Antibody Fv variants against Arabidopsis PSB27-H1

The starting design is an antibody Fv that sits across a mostly helical face of PSB27-H1, a chloroplast photosystem II repair protein of Arabidopsis thaliana. All structures here are predicted, and the binding outcomes are computed from them, not measured.

Target: AEDEEYIKDTSAVISKVRSTLSMQKTDPNVADAVAELREASNSWVAKYRKEKALLGKASFRDIYSALNAVSGHYVSFGPTAPIPAKRKARILEEMETAEKALTRGR

Starting design: VH: EVQLVQSGAEVKKPGESLKISCKGSGYTFTSYSIGWVRQMPGKGLEWMGLIEPEDSFIEYSPSFQGQVTISADKSITTAYLQWSSLKASDTAMYYCARALGYYSFPLASWGQGTLVTVSS VL: DIVMTQTPLSSPVTLGQPASISCRSSQSLELLPGNNLLSWLQQRPGQPPRLLIYEASKRHSGVPDRFSGSGAGTDFTLKISRVEAEDVGVYYCMQDFKMPQTFGGGTKVEIK

Predicted starting complex, target first:
């Protein structure tokens, strides 16, 4: 039950990162999407960072790292500042790695 | 080992132009931002701005916007700080510093500094 | 811009005794729960700054464990558990939460 909830919530936040980062920089909804991602990131971290069993999982560490990278960019430069292309690609790569670890219970 | 080597000290007159350099080595230059920091004689540190060399994205502190130009040349792994017309108040030590990580901006690796003296 | 206020301005300390430096930010530096984007730098006389602590409490590579950082939100502390002669210099807090990055005014640590 706890593992299922973790998998569900983590998959949801991964999807939100992907959808937000795939938006065109001219999309009028990008600031709202960034704000929604910020709230989802805060909620995910607040819920799971205190779970000792998760701290050793690669999925947790990789998602935590990616969420900090995305949130850090938008907080530092503003919600309409695009993430540089190579940085975006690396973040999405980390999310894919995390998703693979997640499906293996890692 | 990460190293940032800055160009040598400069003595200039008001109105002259200047371009100082910061050469990075020991890491993938395009993967980290380079920040510039001013320290006026006897004073604290002031963040001037940064550059992400991969796509030449630049952010200036509002205090320095329009006062200096930050640039980089990826082919020789070098960042630059440039004035078109120096003032006596530009007399200071100028540091370049590399961000700690690919995604994070603490200034971890510092150049040795370039002393710029502007006197009439 | 986020204003960073350091106290004290000067901290004379006896060799082997602890030192404590405070830094307060004009707004919270918490990016995500538990992650505060506050750094501490050391500048020894005649030298460039050196990163000591990042993310409020993480020691940078090569930094002795007598240096520790703590705090969250808007209030942060750097502690030196036993001051050594080589610790003389000016210490700066710095935030990398929001551009422009900003520094505190500095705290001079000196041996009395």
């Amino acid at each position: 039950a706890e593992d299922e909830e973790y998998i569900k919530d983590t998959s949801a936040v991964i999807s939100k990162v992907r959808s937000t980062l795939s938006m065109q920089k001219t999309d009028p909804n990008v600031a709202d999407a960034v704000a929604e991602l910020r709230e989802a990131s805060n909620s995910w971290v607040a819920k799971y960072r205190k779970e000792k069993a998760l701290l050793g999982k690669a999925s947790f560490r990789d998602i935590y790292s990616a969420l900090n990278a995305v949130s850090g960019h938008y907080v530092s430069f503003g919600p309409t500042a695009p993430i540089p292309a190579k940085r975006k690609a690396r973040i999405l790569e980390e999310m894919e790695t995390a998703e693979k670890a997640l499906t293996r219970g890692r | 080992e990460v190293q940032l080597v800055q160009s040598g000290a400069e003595v200039k007159k008001p109105g002259e132009s200047l371009k100082i350099s910061c050469k990075g080595s020991g890491y993938t230059f395009t993967s980290y931002s380079i920040g510039w920091v001013r320290q006026m004689p006897g004073k604290g540190l002031e963040w001037m701005g940064l550059i992400e060399p991969e796509d030449s994205f630049i952010e200036y502190s509002p205090s320095f916007q329009g006062q200096v130009t930050i640039s980089a040349d990826k082919s020789i792994t070098t960042a630059y700080l440039q004035w078109s017309s120096l003032k006596a108040s530009d007399t200071a030590m100028y540091y370049c510093a590399r961000a700690l990580g690919y995604y994070s901006f603490p200034l971890a690796s510092w150049g040795q500094g370039t002393l710029v003296t502007v006197s009439s | 811009d986020i204003v960073m206020t350091q106290t004290p301005l000067s901290s004379p300390v006896t060799l082997g005794q602890p030192a404590s430096i405070s830094c307060r930010s004009s707004q919270s530096l918490e990016l995500l729960p538990g992650n505060n984007l506050l750094s501490w730098l050391q500048q020894r006389p005649g030298q460039p700054p050196r990163l000591l602590i990042y993310e409020a409490s993480k020691r940078h590579s090569g930094v002795p464990d007598r240096f520790s950082g703590s705090g969250a939100g808007t209030d942060f502390t750097l502690k030196i558990s036993r001051v050594e002669a080589e610790d003389v210099g000016v210490y700066y807090c710095m935030q990398d939460f929001k551009m422009p990055q900003t520094f505190g005014g500095g705290t001079k640590v000196e041996i009395k």

Numbering is sequential along each chain, not by an antibody scheme, and residues without a chain label belong to the target. In CDR-L1, light-chain L31, L32 and P33 lie against the helices bearing N42, V45, N68 and S71, while CDR-L3 meets V75, S76 and F77. Heavy-chain F57, E59 and F105 also gather around F77, and heavy-chain Y102 and Y103, in CDR-H3, rest on R87 and R90. Each step mutates the best design so far, called the parent sequence.

Step 1 makes light-chain E30->Y in CDR-L1, where the glutamate only grazes R38. The change is predicted to be neutral for binding and is not kept. The tyrosine hydrogen-bonds to N42 and, through its backbone, to R38, but light-chain L32 loses contact with V45, which may offset the gain.

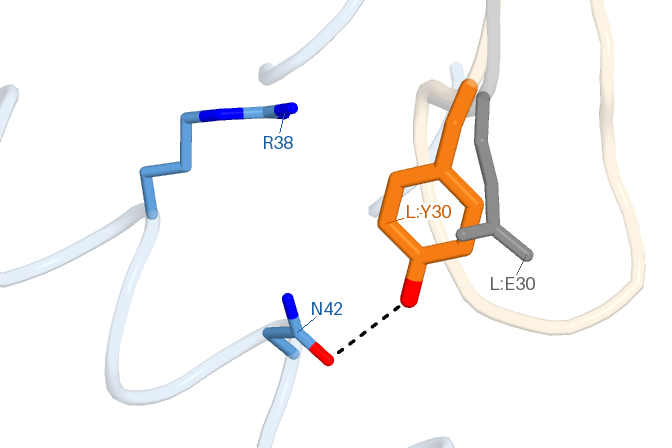
Light-chain E30->Y, with the old side chain in gray, the new one in orange and target residues R38 and N42 in blue. The close-ups each come from a single predicted structure, whose polar contacts are dashed; the text counts only contacts that most of the models share.

Step 2, heavy-chain Y103->F, alters a residue that contacts A69, R87, R90, I91 and E94 and hydrogen-bonds to the last. Of the parent sequence and the variant, neither is the better predicted binder, so the tyrosine stays. Phenylalanine keeps all these partners except E94, suggesting that the ring matters more than its hydroxyl.

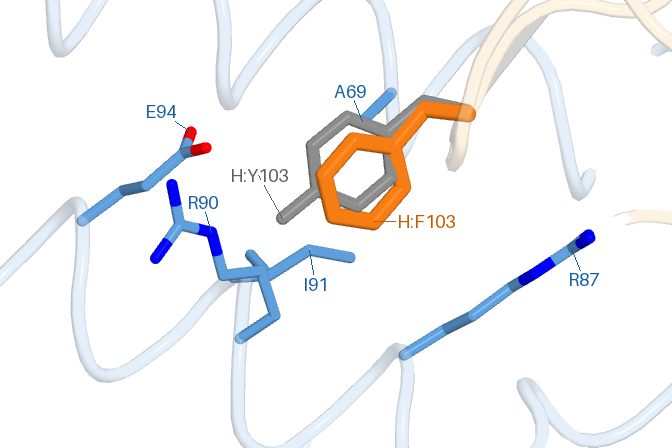
Heavy-chain Y103->F among target residues A69, R87, R90, I91 and E94.

Step 3 introduces light-chain F97->L in CDR-L3, where the phenylalanine leans on V75 and its backbone hydrogen-bonds to S76. In predicted binding, the variant is slightly superior, and it becomes the parent sequence. Leucine preserves both contacts, light-chain K98 now reaches V75, and heavy-chain E54 forms a salt bridge with K86. The smaller side chain may let the loop settle closer.

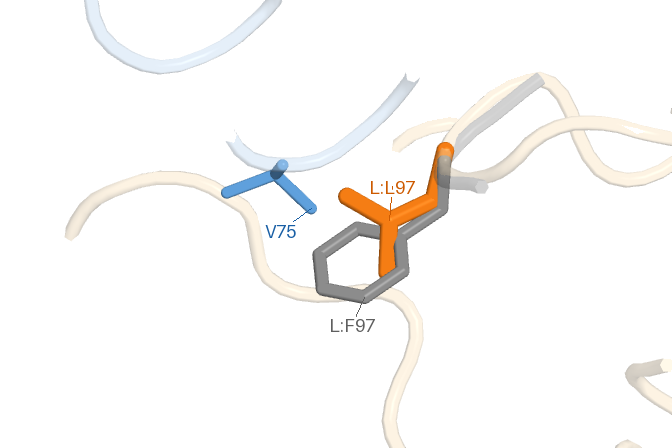
Light-chain F97->L beside target residue V75.

Step 4 is heavy-chain Y103->W. The tyrosine lies among A69, R87 and R90, hydrogen-bonding to E94 and the I91 backbone. The mutation is expected to leave complex formation unaffected and is set aside. Tryptophan gives up those bonds yet covers A69, R87, R90 and I91, so this site appears to accept various aromatic rings.

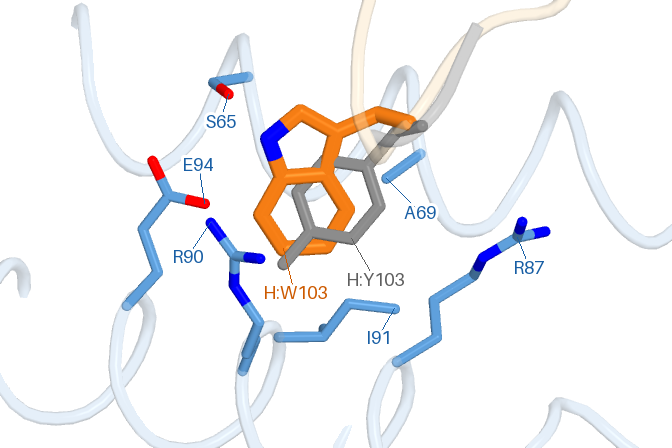
Heavy-chain Y103->W with target residues A69, R87, R90, I91 and E94.

Step 5, heavy-chain F105->M, replaces a CDR-H3 ring that touches F77. The change is modelled as neutral for binding, and the parent sequence stands. Methionine finds no stable target contact, while heavy-chain F57 gains one with P84. The original ring contact is perhaps dispensable, or compensated by shifts elsewhere.

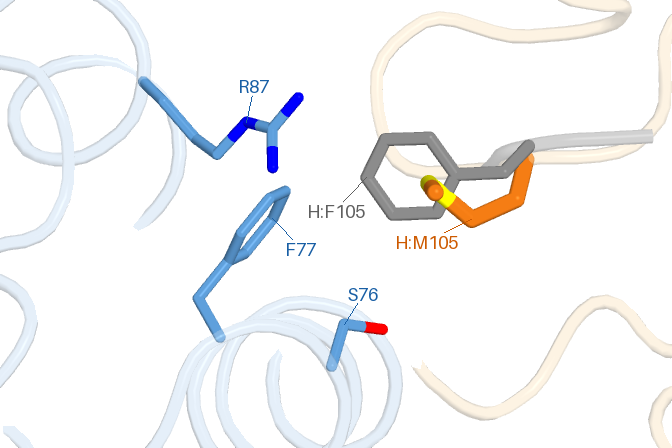
Heavy-chain F105->M near target residues S76, F77 and R87.

Step 6 makes light-chain L32->S, at a leucine nestled among S41, N42, V45, L67, N68 and S71. Of the two designs, the better predicted binder is the parent sequence, which is retained. Serine offers only a hydrogen bond to N68 and is probably too small to fill the space between the helices.

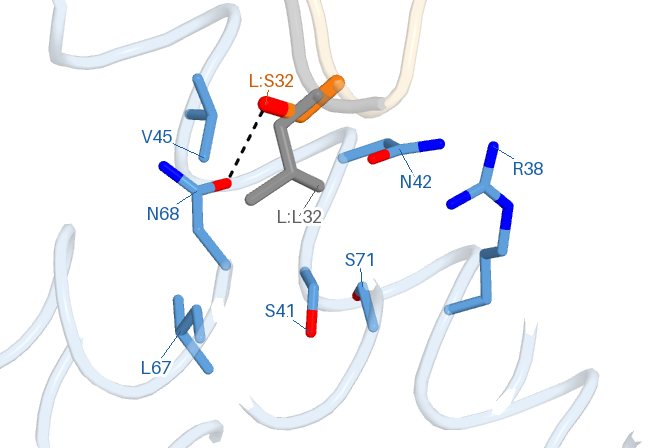
Light-chain L32->S among target residues S41, N42, V45, L67, N68 and S71.

Step 7 combines heavy-chain E52->F/light-chain G34->I. The glutamate, in CDR-H2, forms a salt bridge with R87, and the glycine, in CDR-L1, scarcely reaches R49. The pair is predicted to make the binder inferior to the parent sequence and is dropped. Phenylalanine rests against R87 and isoleucine against R49, while heavy-chain Y102 loses its hydrogen bonds to K86 and R87. A rigid ring may disturb that patch, but the two mutations' effects cannot be separated.

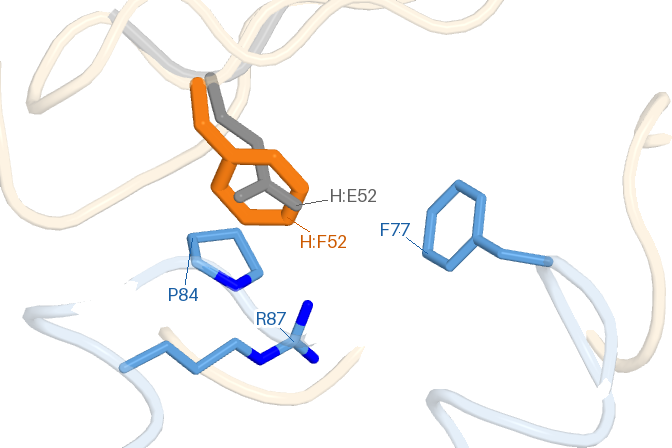
Heavy-chain E52->F with target residues F77, P84 and R87.

Step 8 pairs heavy-chain Y102->T/light-chain L97->Y. The heavy-chain tyrosine lies on R87 and R90 and hydrogen-bonds to the K86 backbone, and the leucine touches V75. As modelled, the pair disfavors complex formation and is not carried forward. Threonine keeps a backbone bond to R87 and trades the ring's packing for a hydrogen bond to R90. The new light-chain tyrosine retains the leucine's contacts, although light-chain K98 leaves V75. Either loss of packing could be responsible.

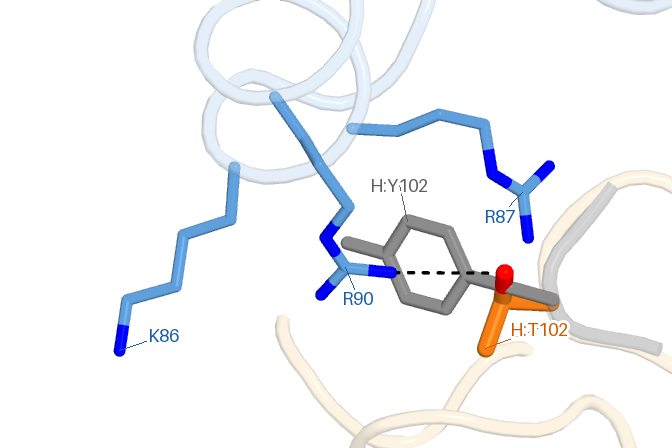
Heavy-chain Y102->T beside target residues K86, R87 and R90.

Step 9 is heavy-chain S31->R/Y102->T. The serine, in CDR-H1, has no consistent target contact, and the tyrosine engages K86, R87 and R90. The change is predicted to help binding, and both mutations enter the parent sequence. Arginine lies against R90 despite their like charges, and threonine keeps the backbone bond to R87. Heavy-chain E54 moves its salt bridge from K86 to R90, and heavy-chain D55 reaches P84 and the K86 backbone. This repositioning of acidic CDR-H2 residues may explain the gain, which cannot be assigned to either mutation alone.

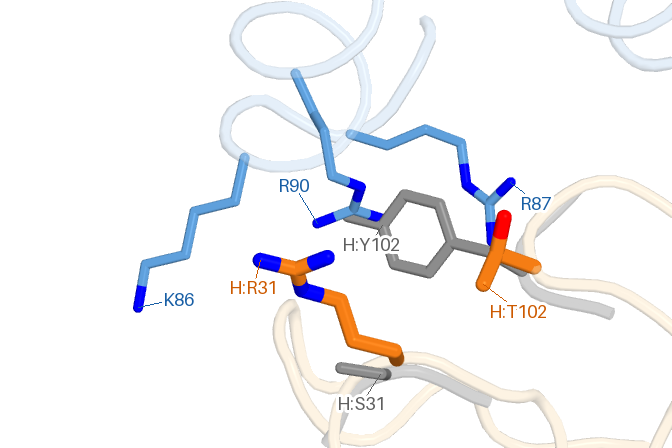
Heavy-chain S31->R/Y102->T with target residues K86, R87 and R90.

Step 10, light-chain L32->Q, returns to the leucine lodged between the helices carrying V45 and L67. Between parent sequence and variant, the prediction favors the parent, so the leucine remains. Glutamine touches V45 and hydrogen-bonds to S41 and N68, but light-chain L31 and N35 lose their contacts with N68. As with serine, polar bonds seem a poor substitute for hydrophobic packing here.

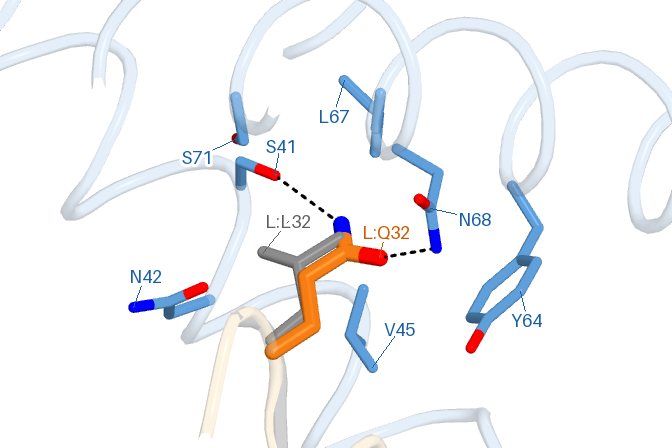
Light-chain L32->Q among target residues S41, N42, V45, L67, N68 and S71.

Step 11 makes heavy-chain E54->D/E59->V in CDR-H2. The first glutamate contacts K86 and pairs with R90, and the second lies against F77. The variant is expected to bind less well than the parent sequence and is discarded. Aspartate forms salt bridges with both K86 and R90, and valine still meets F77, so the contacts do not explain the decline.

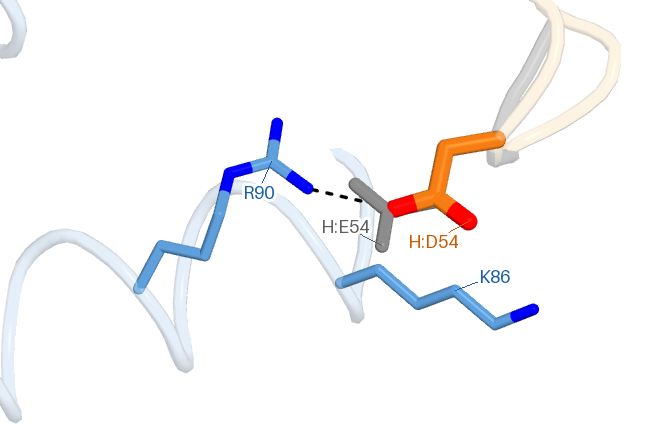
Heavy-chain E54->D beside target residues K86 and R90.

Step 12 introduces heavy-chain E52->M, at a glutamate that now only brushes P84 and R87. The mutation is predicted to favor complex formation and joins the parent sequence. Methionine fits against F77 and R87, heavy-chain D55 gains a hydrogen bond to the A85 backbone, and heavy-chain Y103 gains bonds to R87 and R90. A flexible nonpolar chain plausibly suits the space between an aromatic ring and an arginine's aliphatic stem.

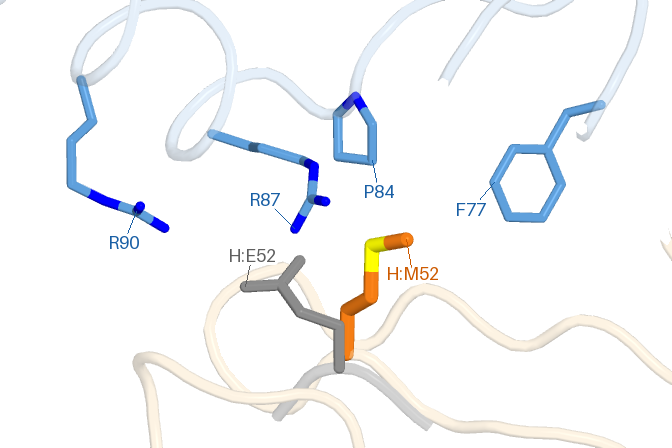
Heavy-chain E52->M with target residues F77, P84, R87 and R90.

Step 13, light-chain G34->W, changes the glycine in marginal contact with R49. The computed effect on binding is neutral, and the glycine is kept. Tryptophan spreads over A46, R49 and K50, and its backbone hydrogen-bonds to R49. Extra contact at this edge of the site apparently adds little.

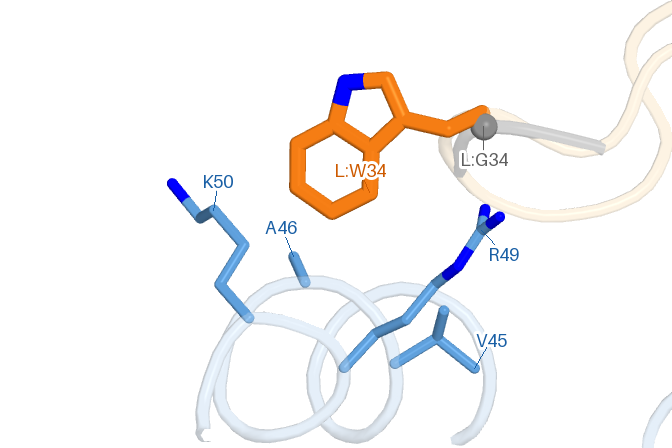
Light-chain G34->W near target residues V45, A46, R49 and K50.

Step 14 makes light-chain M99->F in CDR-L3. The methionine lies on S76 and F77 and shares a backbone-to-backbone hydrogen bond with S76. Of the two designs, the parent sequence is by far the better predicted binder and is retained. Phenylalanine touches only F77, and heavy-chain R31 and M52 lose their packing against R90 and R87, respectively. The stiff ring may pry the loop from S76 and shift the wider interface.

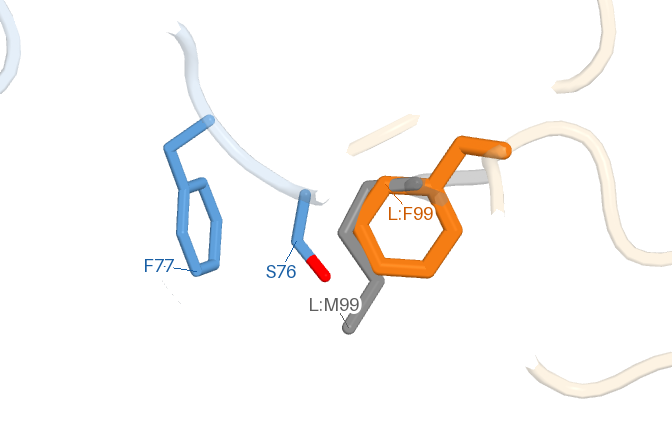
Light-chain M99->F beside target residues S76 and F77.

Step 15 is light-chain L31->Y, at a leucine that covers N68, S71, G72 and V75 and bonds to R38 through its backbone. In predicted binding, the variant is far inferior to the parent sequence and is not adopted. Tyrosine keeps these contacts and adds hydrogen bonds to the N68 and G72 backbones, while light-chain L32 leaves S41 and heavy-chain Y103 loses some contact with R87 and R90. The ring may be too bulky for this helix surface, though the contacts hardly account for so large a drop.

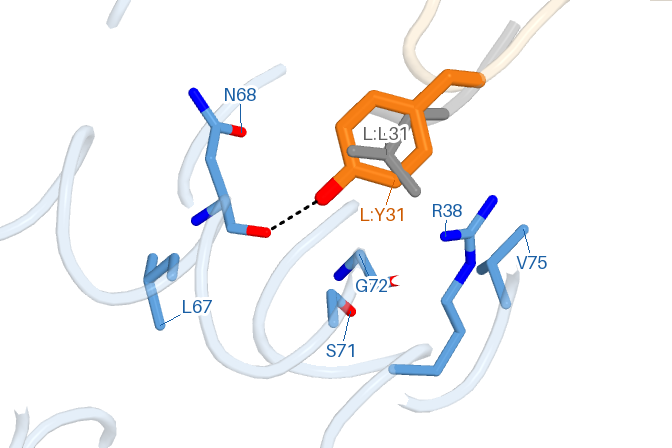
Light-chain L31->Y among target residues R38, N68, S71, G72 and V75.

The best design overall carries heavy-chain S31->R/E52->M/Y102->T and light-chain F97->L. It is predicted to bind far better than the starting design, and its interface is modelled with confidence.

Final design: VH: EVQLVQSGAEVKKPGESLKISCKGSGYTFTRYSIGWVRQMPGKGLEWMGLIMPEDSFIEYSPSFQGQVTISADKSITTAYLQWSSLKASDTAMYYCARALGTYSFPLASWGQGTLVTVSS VL: DIVMTQTPLSSPVTLGQPASISCRSSQSLELLPGNNLLSWLQQRPGQPPRLLIYEASKRHSGVPDRFSGSGAGTDFTLKISRVEAEDVGVYYCMQDLKMPQTFGGGTKVEIK

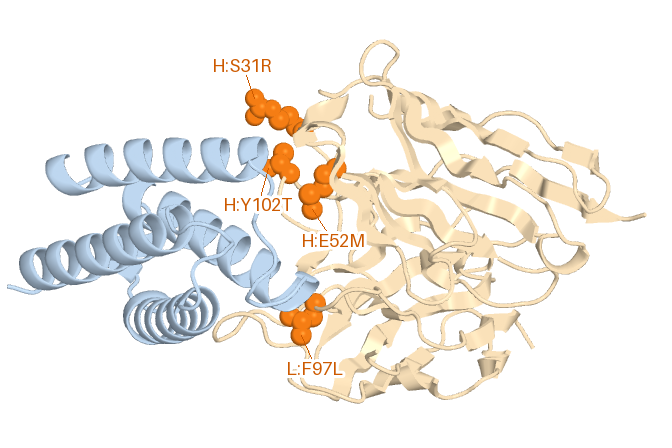
The whole final complex, with the target in pale blue, the binder in pale orange and side chains that differ from the start as orange spheres.

On this target, the predictions favor moderately sized nonpolar side chains along the helices: leucines at light-chain 31 and 32 around N68 and S71, methionine at light-chain 99 against S76 and F77, and, slightly, leucine at light-chain 97 on V75. At the basic patch of K86, R87 and R90, they favor methionine at heavy-chain 52 and heavy-chain R31 together with T102, alongside acidic heavy-chain E54 and D55. Heavy-chain 103 packs broadly there, with tyrosine, phenylalanine and tryptophan serving about equally. Larger side chains at light-chain 30 or 34 bring no predicted benefit. The predictions argue against polar residues at light-chain 32 and, most strongly, against aromatic replacements at light-chain 31 and 99.